Designing a minibinder against a Myxococcia cytochrome c

The target is a cytochrome c from Myxococcia. Its binding site is a largely helical surface, with leucines and methionines bordered by charged residues and a loop at one end. The binder has 90 residues.

Target sequence: MSLGLWLFTIGYSGYYFIFGTTTKNTVDKRVAVVLSSSDREFILDEMRGLLKGLRDIMEGLSKDNMKDISKALSNMGMKAAAHESHTLHRRLPIGFKMMGMGLRKKMDKLSTQLSQKKINRKQLLTELTTSMNTCVSCHSTYKIVTTYNSDKNPQRTKK

Starting binder: DYEIYKLMLEITKLILKLFKIDLENMPDSPAARIKRKAEKEFEKSIDEFEKILKEYKKNKGNKKKQKEIEKKLERVQEKMLDLILKIPFT

Backbone model:
């Protein structure tokens, strides 16, 4: 009895000391991708652009404006990512890059197919709904943080 | 028309799911509270749209009533779309 209680006490204390300081206050189980502040803002701007694209597609459907829908899809395509820095390309995990490229190529394909009248509104929305699996997967897997250790002191940025 | 609205609702619910994932892991701050409030407004507008869409389905065959309900759907949709842009990723 005493030995088992001692082992639980030692294990409990060590676990609590190590993980209580790091895990319990900041736990986010996503993979943290460390980028510079400018590269992080670039990625966040890309994500806001994709969200705006989805909004614009749904607005275009309400107005029955196929031109606006095709334009919104094209704006979500590969062209929107054309200005990625060398540093950003190297720091992104391969899974992140493949999901982003796959999504953007799909948006370009849908834009072309819609312009050519090869798909209708129902088929477009079905494909968009399926493509949202990529959005959910990336958001469940990755988190973007800054290069923090040398820049964690906000007083240096206030001047 | 019902299928188009239903697919739009599904996409909007998936957007809400993305916001919930992002906000669930966000530390508490004044900015985070504003985003959570906007997310709750977005969720309420989605629930309102879904309720009106069920009414739209029940009135199949009544073209006059369906046009009235379509105006309600469009108003709620405009509100939903405006709220989407207020909940940016961080």
């Amino acid at each position: 009895m005493s030995l088992g209680l001692w082992l639980f006490t030692i294990g409990y204390s060590g676990y609590y000391f190590i993980f209580g300081t790091t895990t319990k206050n900041t736990v986010d189980k996503r993979v943290a991708v460390v980028l510079s502040s400018s590269d992080r803002e670039f990625i966040l701007d890309e994500m806001r652009g994709l969200l705006k694209g989805l909004r614009d597609i749904m607005e275009g459907l309400s107005k029955d404006n196929m031109k606006d829908i095709s334009k919104a899809l094209s704006n979500m395509g590969m062209k929107a990512a054309a200005h990625e820095s060398h540093t950003l390309h190297r720091r992104l995990p391969i899974g992140f890059k493949m999901m982003g490229m796959g999504l953007r190529k799909k948006m370009d394909k849908l834009s072309t197919q819609l312009s050519q009248k090869k798909i209708n509104r129902k088929q477009l929305l079905t494909e968009l709904t399926t493509s949202m699996n990529t959005c959910v997967s990336c958001h469940s897997t990755y988190k973007i943080v800054t290069t923090y250790n040398s820049d964690k002191n906000p007083q240096r940025t206030k001047k | 028309d019902y299928e188009i609205y239903k697919l739009m609702l599904e996409i909007t619910k998936l957007i809400l799911k993305l916001f919930k994932i992002d906000l669930e892991n966000m530390p508490d701050s004044p900015a985070a509270r504003i985003k959570r409030k906007a997310e709750k407004e977005f969720e309420k507008s989605i629930d309102e749209f879904e309720k009106i869409l069920k009414e739209y389905k029940k009135n199949k065959g009544n073209k006059k009533k369906q046009k009235e309900i379509e105006k309600k759907l469009e108003r709620v949709q405009e509100k939903m779309l405006d709220l989407i842009l207020k909940i940016p990723f961080t």

All structures and effects on binding here are computational predictions, and none has been measured experimentally.

The binder's first helix lays I4, L7, M8, I11, L14, I15 and L18 along a strip of the target running from L125 and L61, past M58 and M132, to V136 and H139. Its third helix covers target R48, L51, K52 and R55. Mutations are always in the binder, and each variant is compared with the parent sequence, the best design up to that point.

L14K+I15F+N25W+E74D is expected to be a much weaker binder, with no reliable docking. It puts a charge where L14 meets target M132 and a ring where I15 fits against target L51 and L54. Either could disturb the hydrophobic strip.

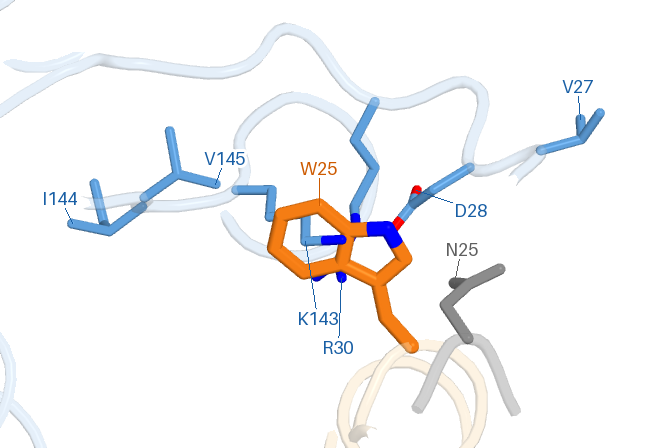
N25W overlaid on the parent's pose near target V27, D28 and R30, with the old side chain gray, the new one orange and target residues blue. Each close-up shows one of several predicted models, with close polar atoms joined by dashes; the text goes by what most predictions agree on, which may be fewer bonds.

With E3L+I15V+N25R+T90V, predicted affinity drops sharply and the placement is again uncertain. In the parent, E3 lies against target K122 and T90 makes a backbone hydrogen bond with target R40. Removing the acid or shortening I15 are plausible costs, but they cannot be separated.

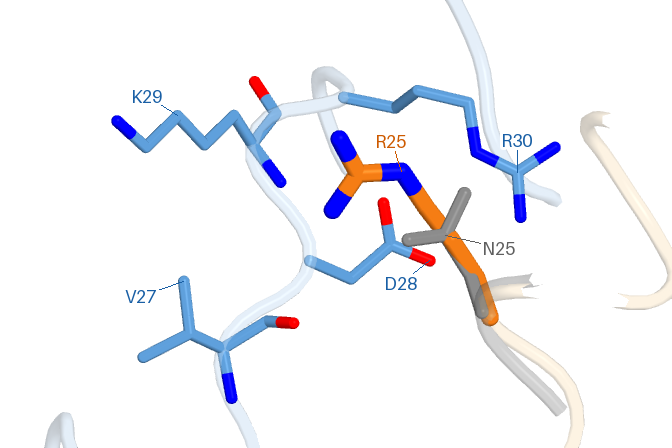
N25R overlaid on the parent's pose beside target V27, D28 and R30.

T12D+N25F+L81R+F89Y is favored by the calculation and becomes the parent. F25 extends the loop's contact from target D28 to V27. R81 keeps leucine's contacts with target R55, M58 and E59 and adds a hydrogen bond to S62, despite the nearby positive charge of R55. Y89 stays at target R48 but leaves M47, L51 and H139, while binder D22 gains a hydrogen bond to that histidine. D12, like the threonine, only grazes target M58.

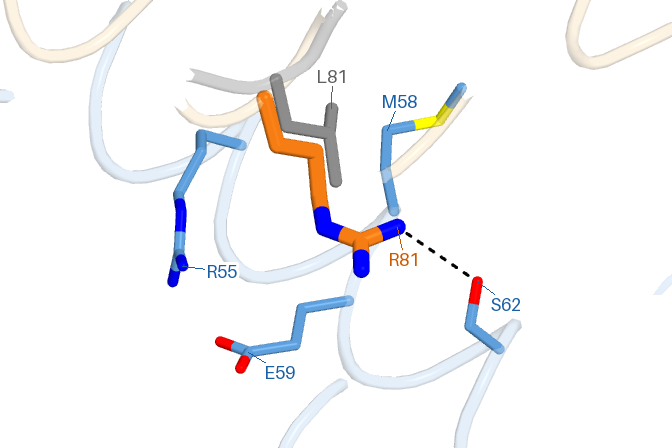
L81R with target R55, M58, E59 and S62.

E3Y+M8Y is predicted to be very harmful, and no convincing complex forms. It removes the salt bridge between E3 and target K122, and swaps a flexible methionine on target M58 for a rigid ring that may not fit.

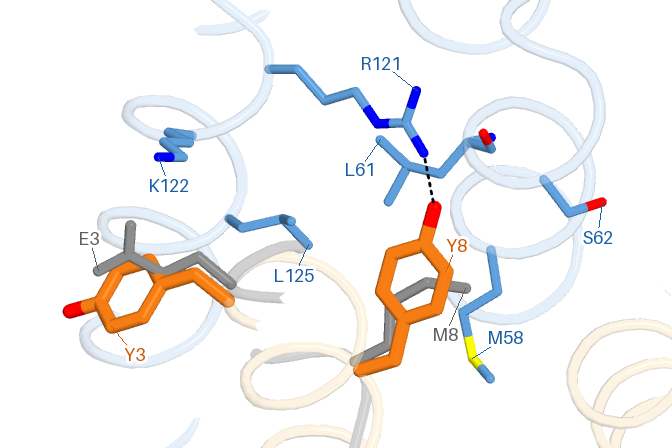
M8Y and E3Y near target M58, L61 and K122.

Predicted affinity also falls steeply for I21Q+L85F, which has no dependable pose. The parent's I21 rests on target H139 and its L85 on target R55, so either added polarity at the first or bulk at the second could be responsible.

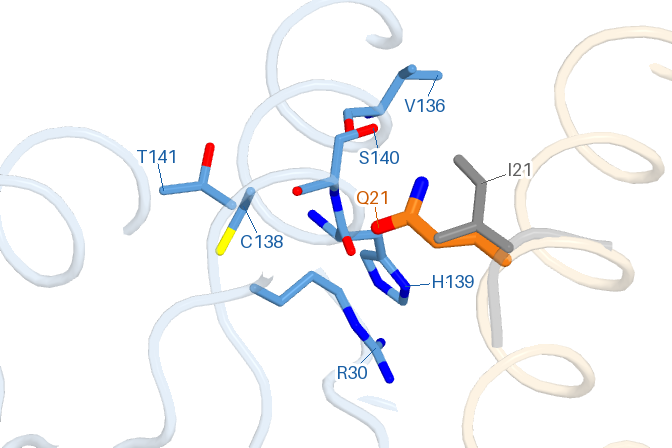
I21Q overlaid on the parent's pose near target R30, H139 and S140.

Q77Y+L85Y is strongly disfavored by the calculation. Y77 makes fuller contact with target M58, and Y85 moves from target R55 to K52. However, binder R81 loses M58 and E59, and binder I11 loses target L128, suggesting that the rings prevent the helices from seating closely.

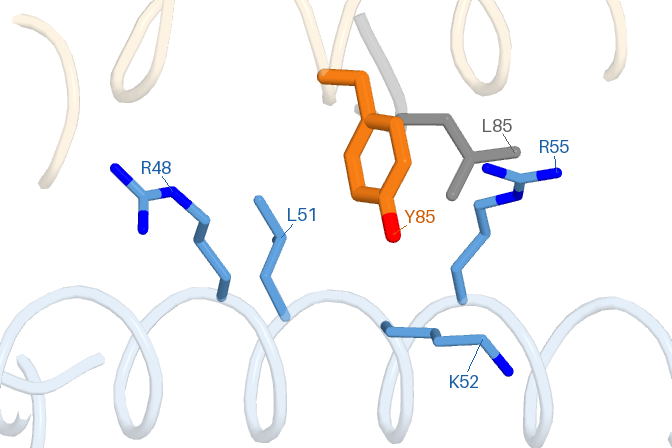
L85Y among target R48, L51, K52 and R55.

For L14N+L18I+E24Q, predicted affinity increases, and all three mutations are carried forward. N14 still meets target M132, and I18 retains C135, V136 and H139. Q24 just brushes the target's N25, and binder L85 picks up target K52. These small shifts do not clearly explain the gain, but position 14 evidently tolerates a polar residue.

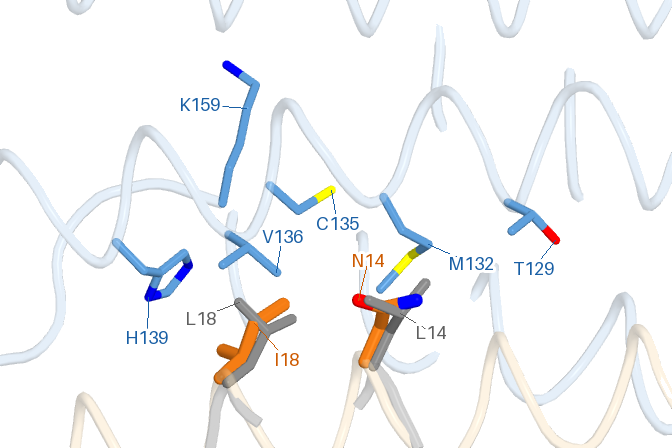
L18I and L14N beside target M132, C135, V136 and H139.

D12S+P88A is expected to be a stronger binder and takes over as parent. The proline has no consistent contact in the preceding model, whereas A88 sits against target L51; alanine may also let the end of the helix settle more regularly. S12 remains at the fringe of target M58. Binder I11 gains target T129 and M132, and Y89 gains target K52, although R81 gives up its hydrogen bond to S62.

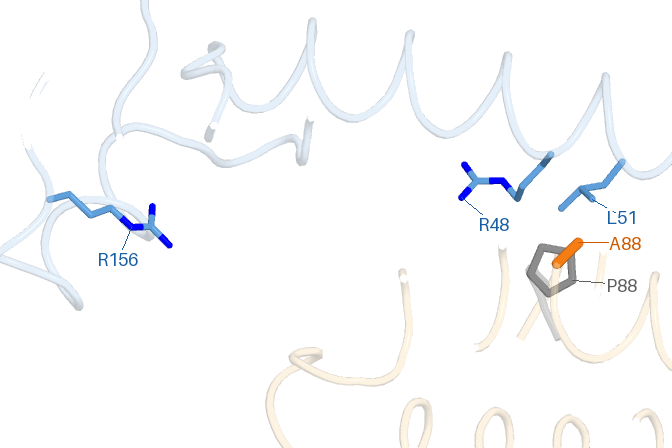
P88A next to target R48 and L51.

I18L+R81E+L85M decreases predicted affinity. L18 touches the same residues as isoleucine, and M85 adds target L51. E81 hydrogen bonds to the backbone of target E59, but trades like-charge proximity to R55 for the same problem with E59. Binder I11, N14 and E74 lose their links to target M132, V136 and S62, respectively, which may outweigh the gains.

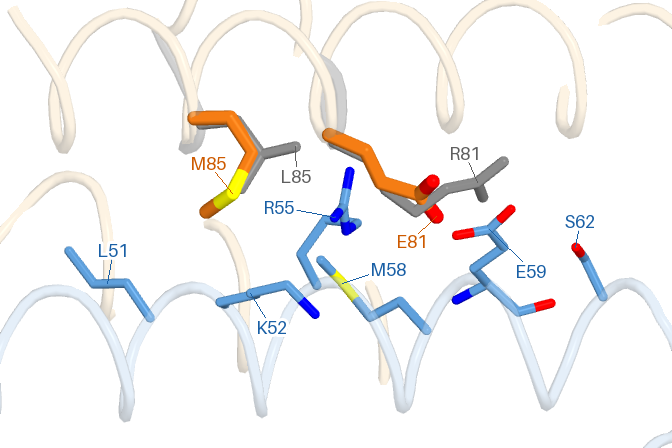
R81E and L85M with target L51, K52, R55 and E59.

The calculation heavily disfavors Q77L+L85F. L77, like glutamine, scarcely reaches target M58 and S62, while F85 keeps R55 but loses K52. Binder R81 no longer lies close to the charge of R55, yet this does not rescue the design. A ring at 85 is again a suspect.

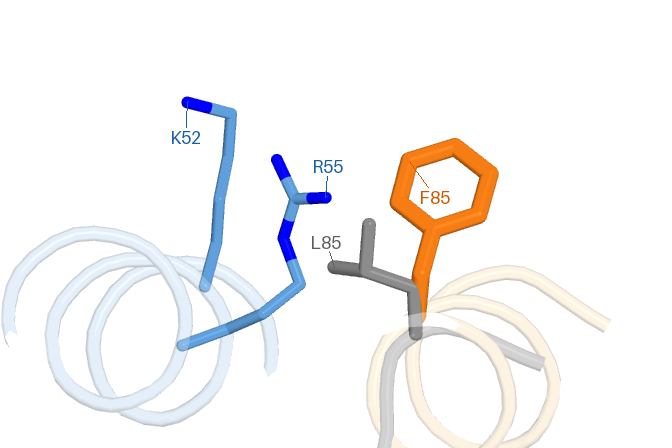
L85F beside target K52 and R55.

I11F+N14S+E74V+Y89F is expected to bind far more weakly. F11 reaches target L54 and M58 but leaves T129, and the shorter S14 loses target V136. V74 cannot make glutamate's hydrogen bond to target S62, and both F89 and binder L85 lose target K52. The extra hydrophobic contact seems poor compensation.

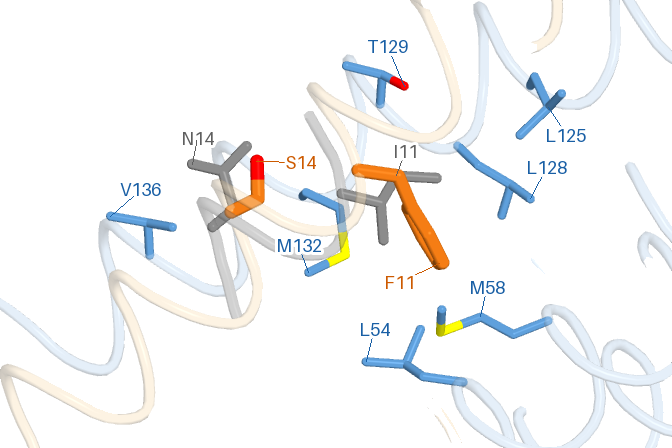
I11F and N14S among target L54, M58, L128, M132 and V136.

M8W+N14M+K17T+I21Y brings a large decrease in predicted affinity. W8 lies on target M58 rather than L61, M14 adds target N133, and Y21 exchanges target R30 for H139. T17 hardly reaches target V136, which lysine's long chain covers. These rearrangements point to no single cause.

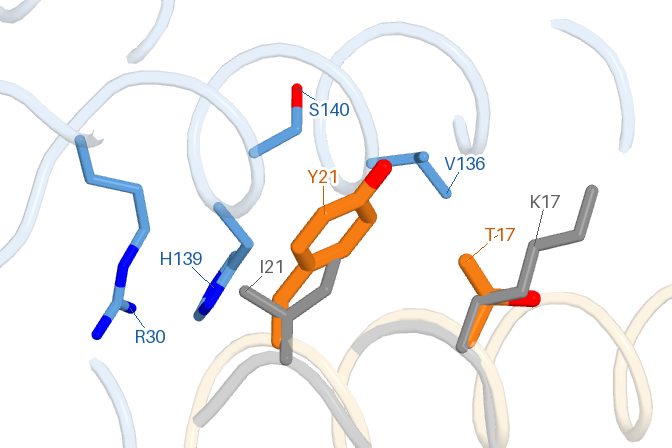
I21Y and K17T near target R30, V136, H139 and S140.

L7Q+M8F+I18Y+Y89M is predicted to be severely harmful, leaving the binding mode unresolved. It puts a polar group where L7 covers target L125, introduces rings at two aliphatic contacts on the first helix, and removes the ring lying on target R48 and K52.

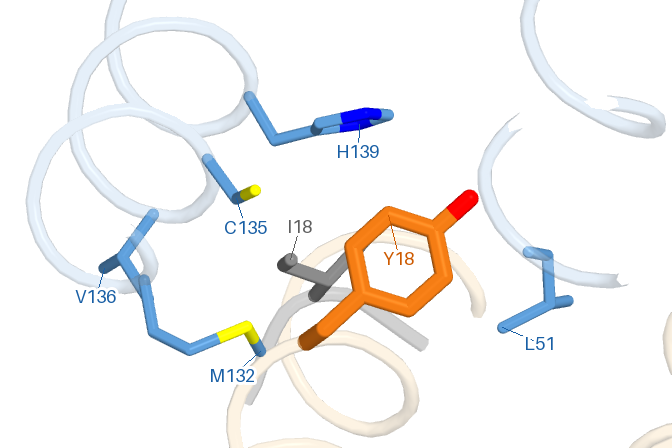
I18Y near target C135, V136 and H139.

A much weaker binder is also expected from I11K+N14W+I15F+F25R, for which the model settles on no trustworthy pose. Burying a lysine among target L128, T129 and M132 is a likely penalty. The rings at 14 and 15 may crowd the strip, and the loop loses its phenylalanine on target V27.

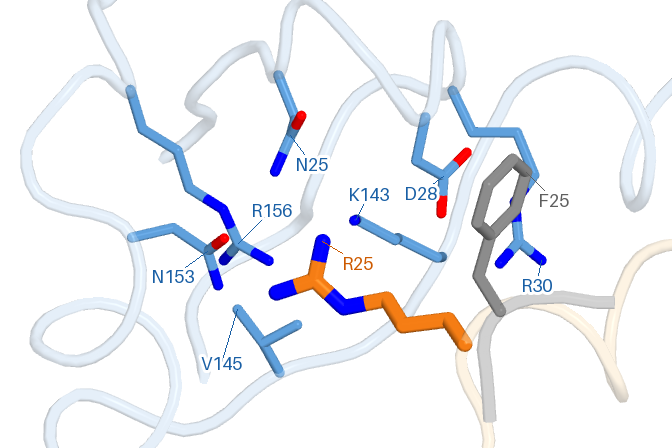
F25R overlaid on the parent's pose near target D28 and R30.

R81E+A88Y is strongly disfavored by the calculation. E81 keeps only target R55, losing M58 and E59, and Y88 reaches no partner beyond alanine's L51. Binder E74 loses its hydrogen bond to target S62, and Y89 loses target K52. Perhaps the large ring props the third helix away.

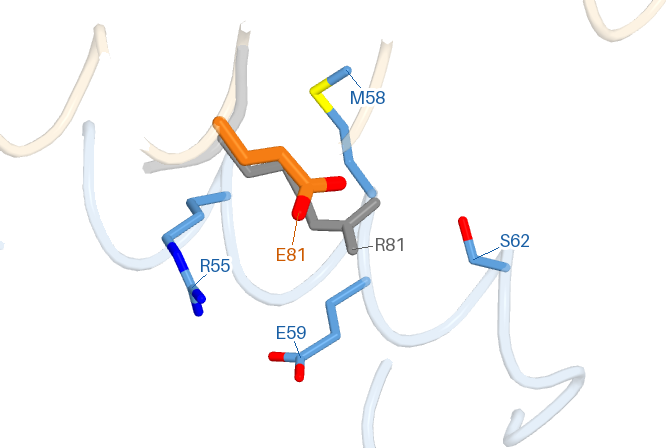
R81E with target R55, M58, E59 and S62.

With E3L+Q77M+D82N, predicted affinity decreases greatly and the docking becomes unreliable. Q77 and D82 are marginal contacts in the parent, near target M58 and R55. Losing the acids beside target K122 and R55 may matter, though the contacts alone do not explain so large an effect.

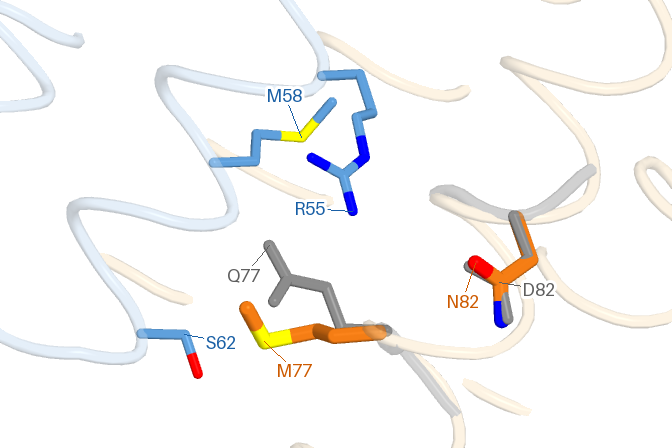
Q77M and D82N overlaid on the parent's pose near target R55, M58 and S62.

The best design overall is the parent established by D12S+P88A. Relative to the start it carries T12S+L14N+L18I+E24Q+N25F+L81R+P88A+F89Y, has a confidently modeled interface, and is expected to be a much stronger binder.

Final binder: DYEIYKLMLEISKNILKIFKIDLQFMPDSPAARIKRKAEKEFEKSIDEFEKILKEYKKNKGNKKKQKEIEKKLERVQEKMRDLILKIAYT

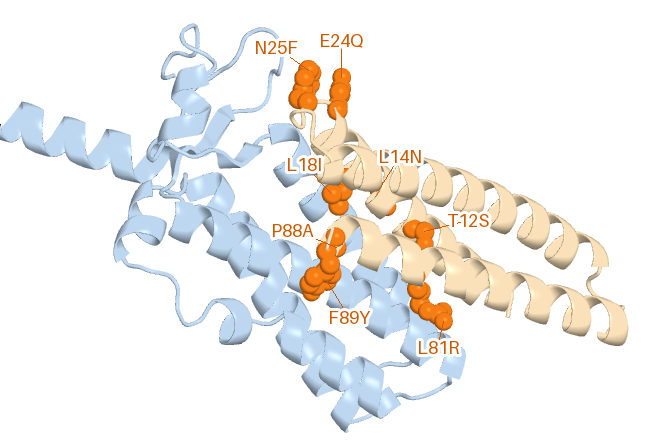
The final complex, with the target pale blue, the binder pale orange and side chains that differ from the start as orange spheres.

Since mutations always come in groups, the preferences at individual positions are inferences. The predictions favor a first helix with moderately sized aliphatic side chains: I4 and L7 on target L125, M8 on L61, I11 on L128, T129 and M132, I15 on L54, and I18 on C135, V136 and H139. Binder F19, I84 and a small A88 gather around target L51. At the edges, they favor binder N14 by target M132 and V136, I21 and D22 at target R30, and F25 on target V27 and D28. On the third helix, they favor E74 hydrogen bonding to target S62, a long R81 across R55, M58 and E59, L85 on K52 and R55, and Y89 on R48 and K52.

The changes to avoid, judging by the predictions, are rings at binder positions 8, 11, 15, 18, 85 and 88, lysine at 11 or 14, glutamate at 81, and hydrophobic replacements for E3, E74 or Q77. In these models, the aromatic additions that are kept lie at the ends of the site, while its middle appears to need a close aliphatic fit.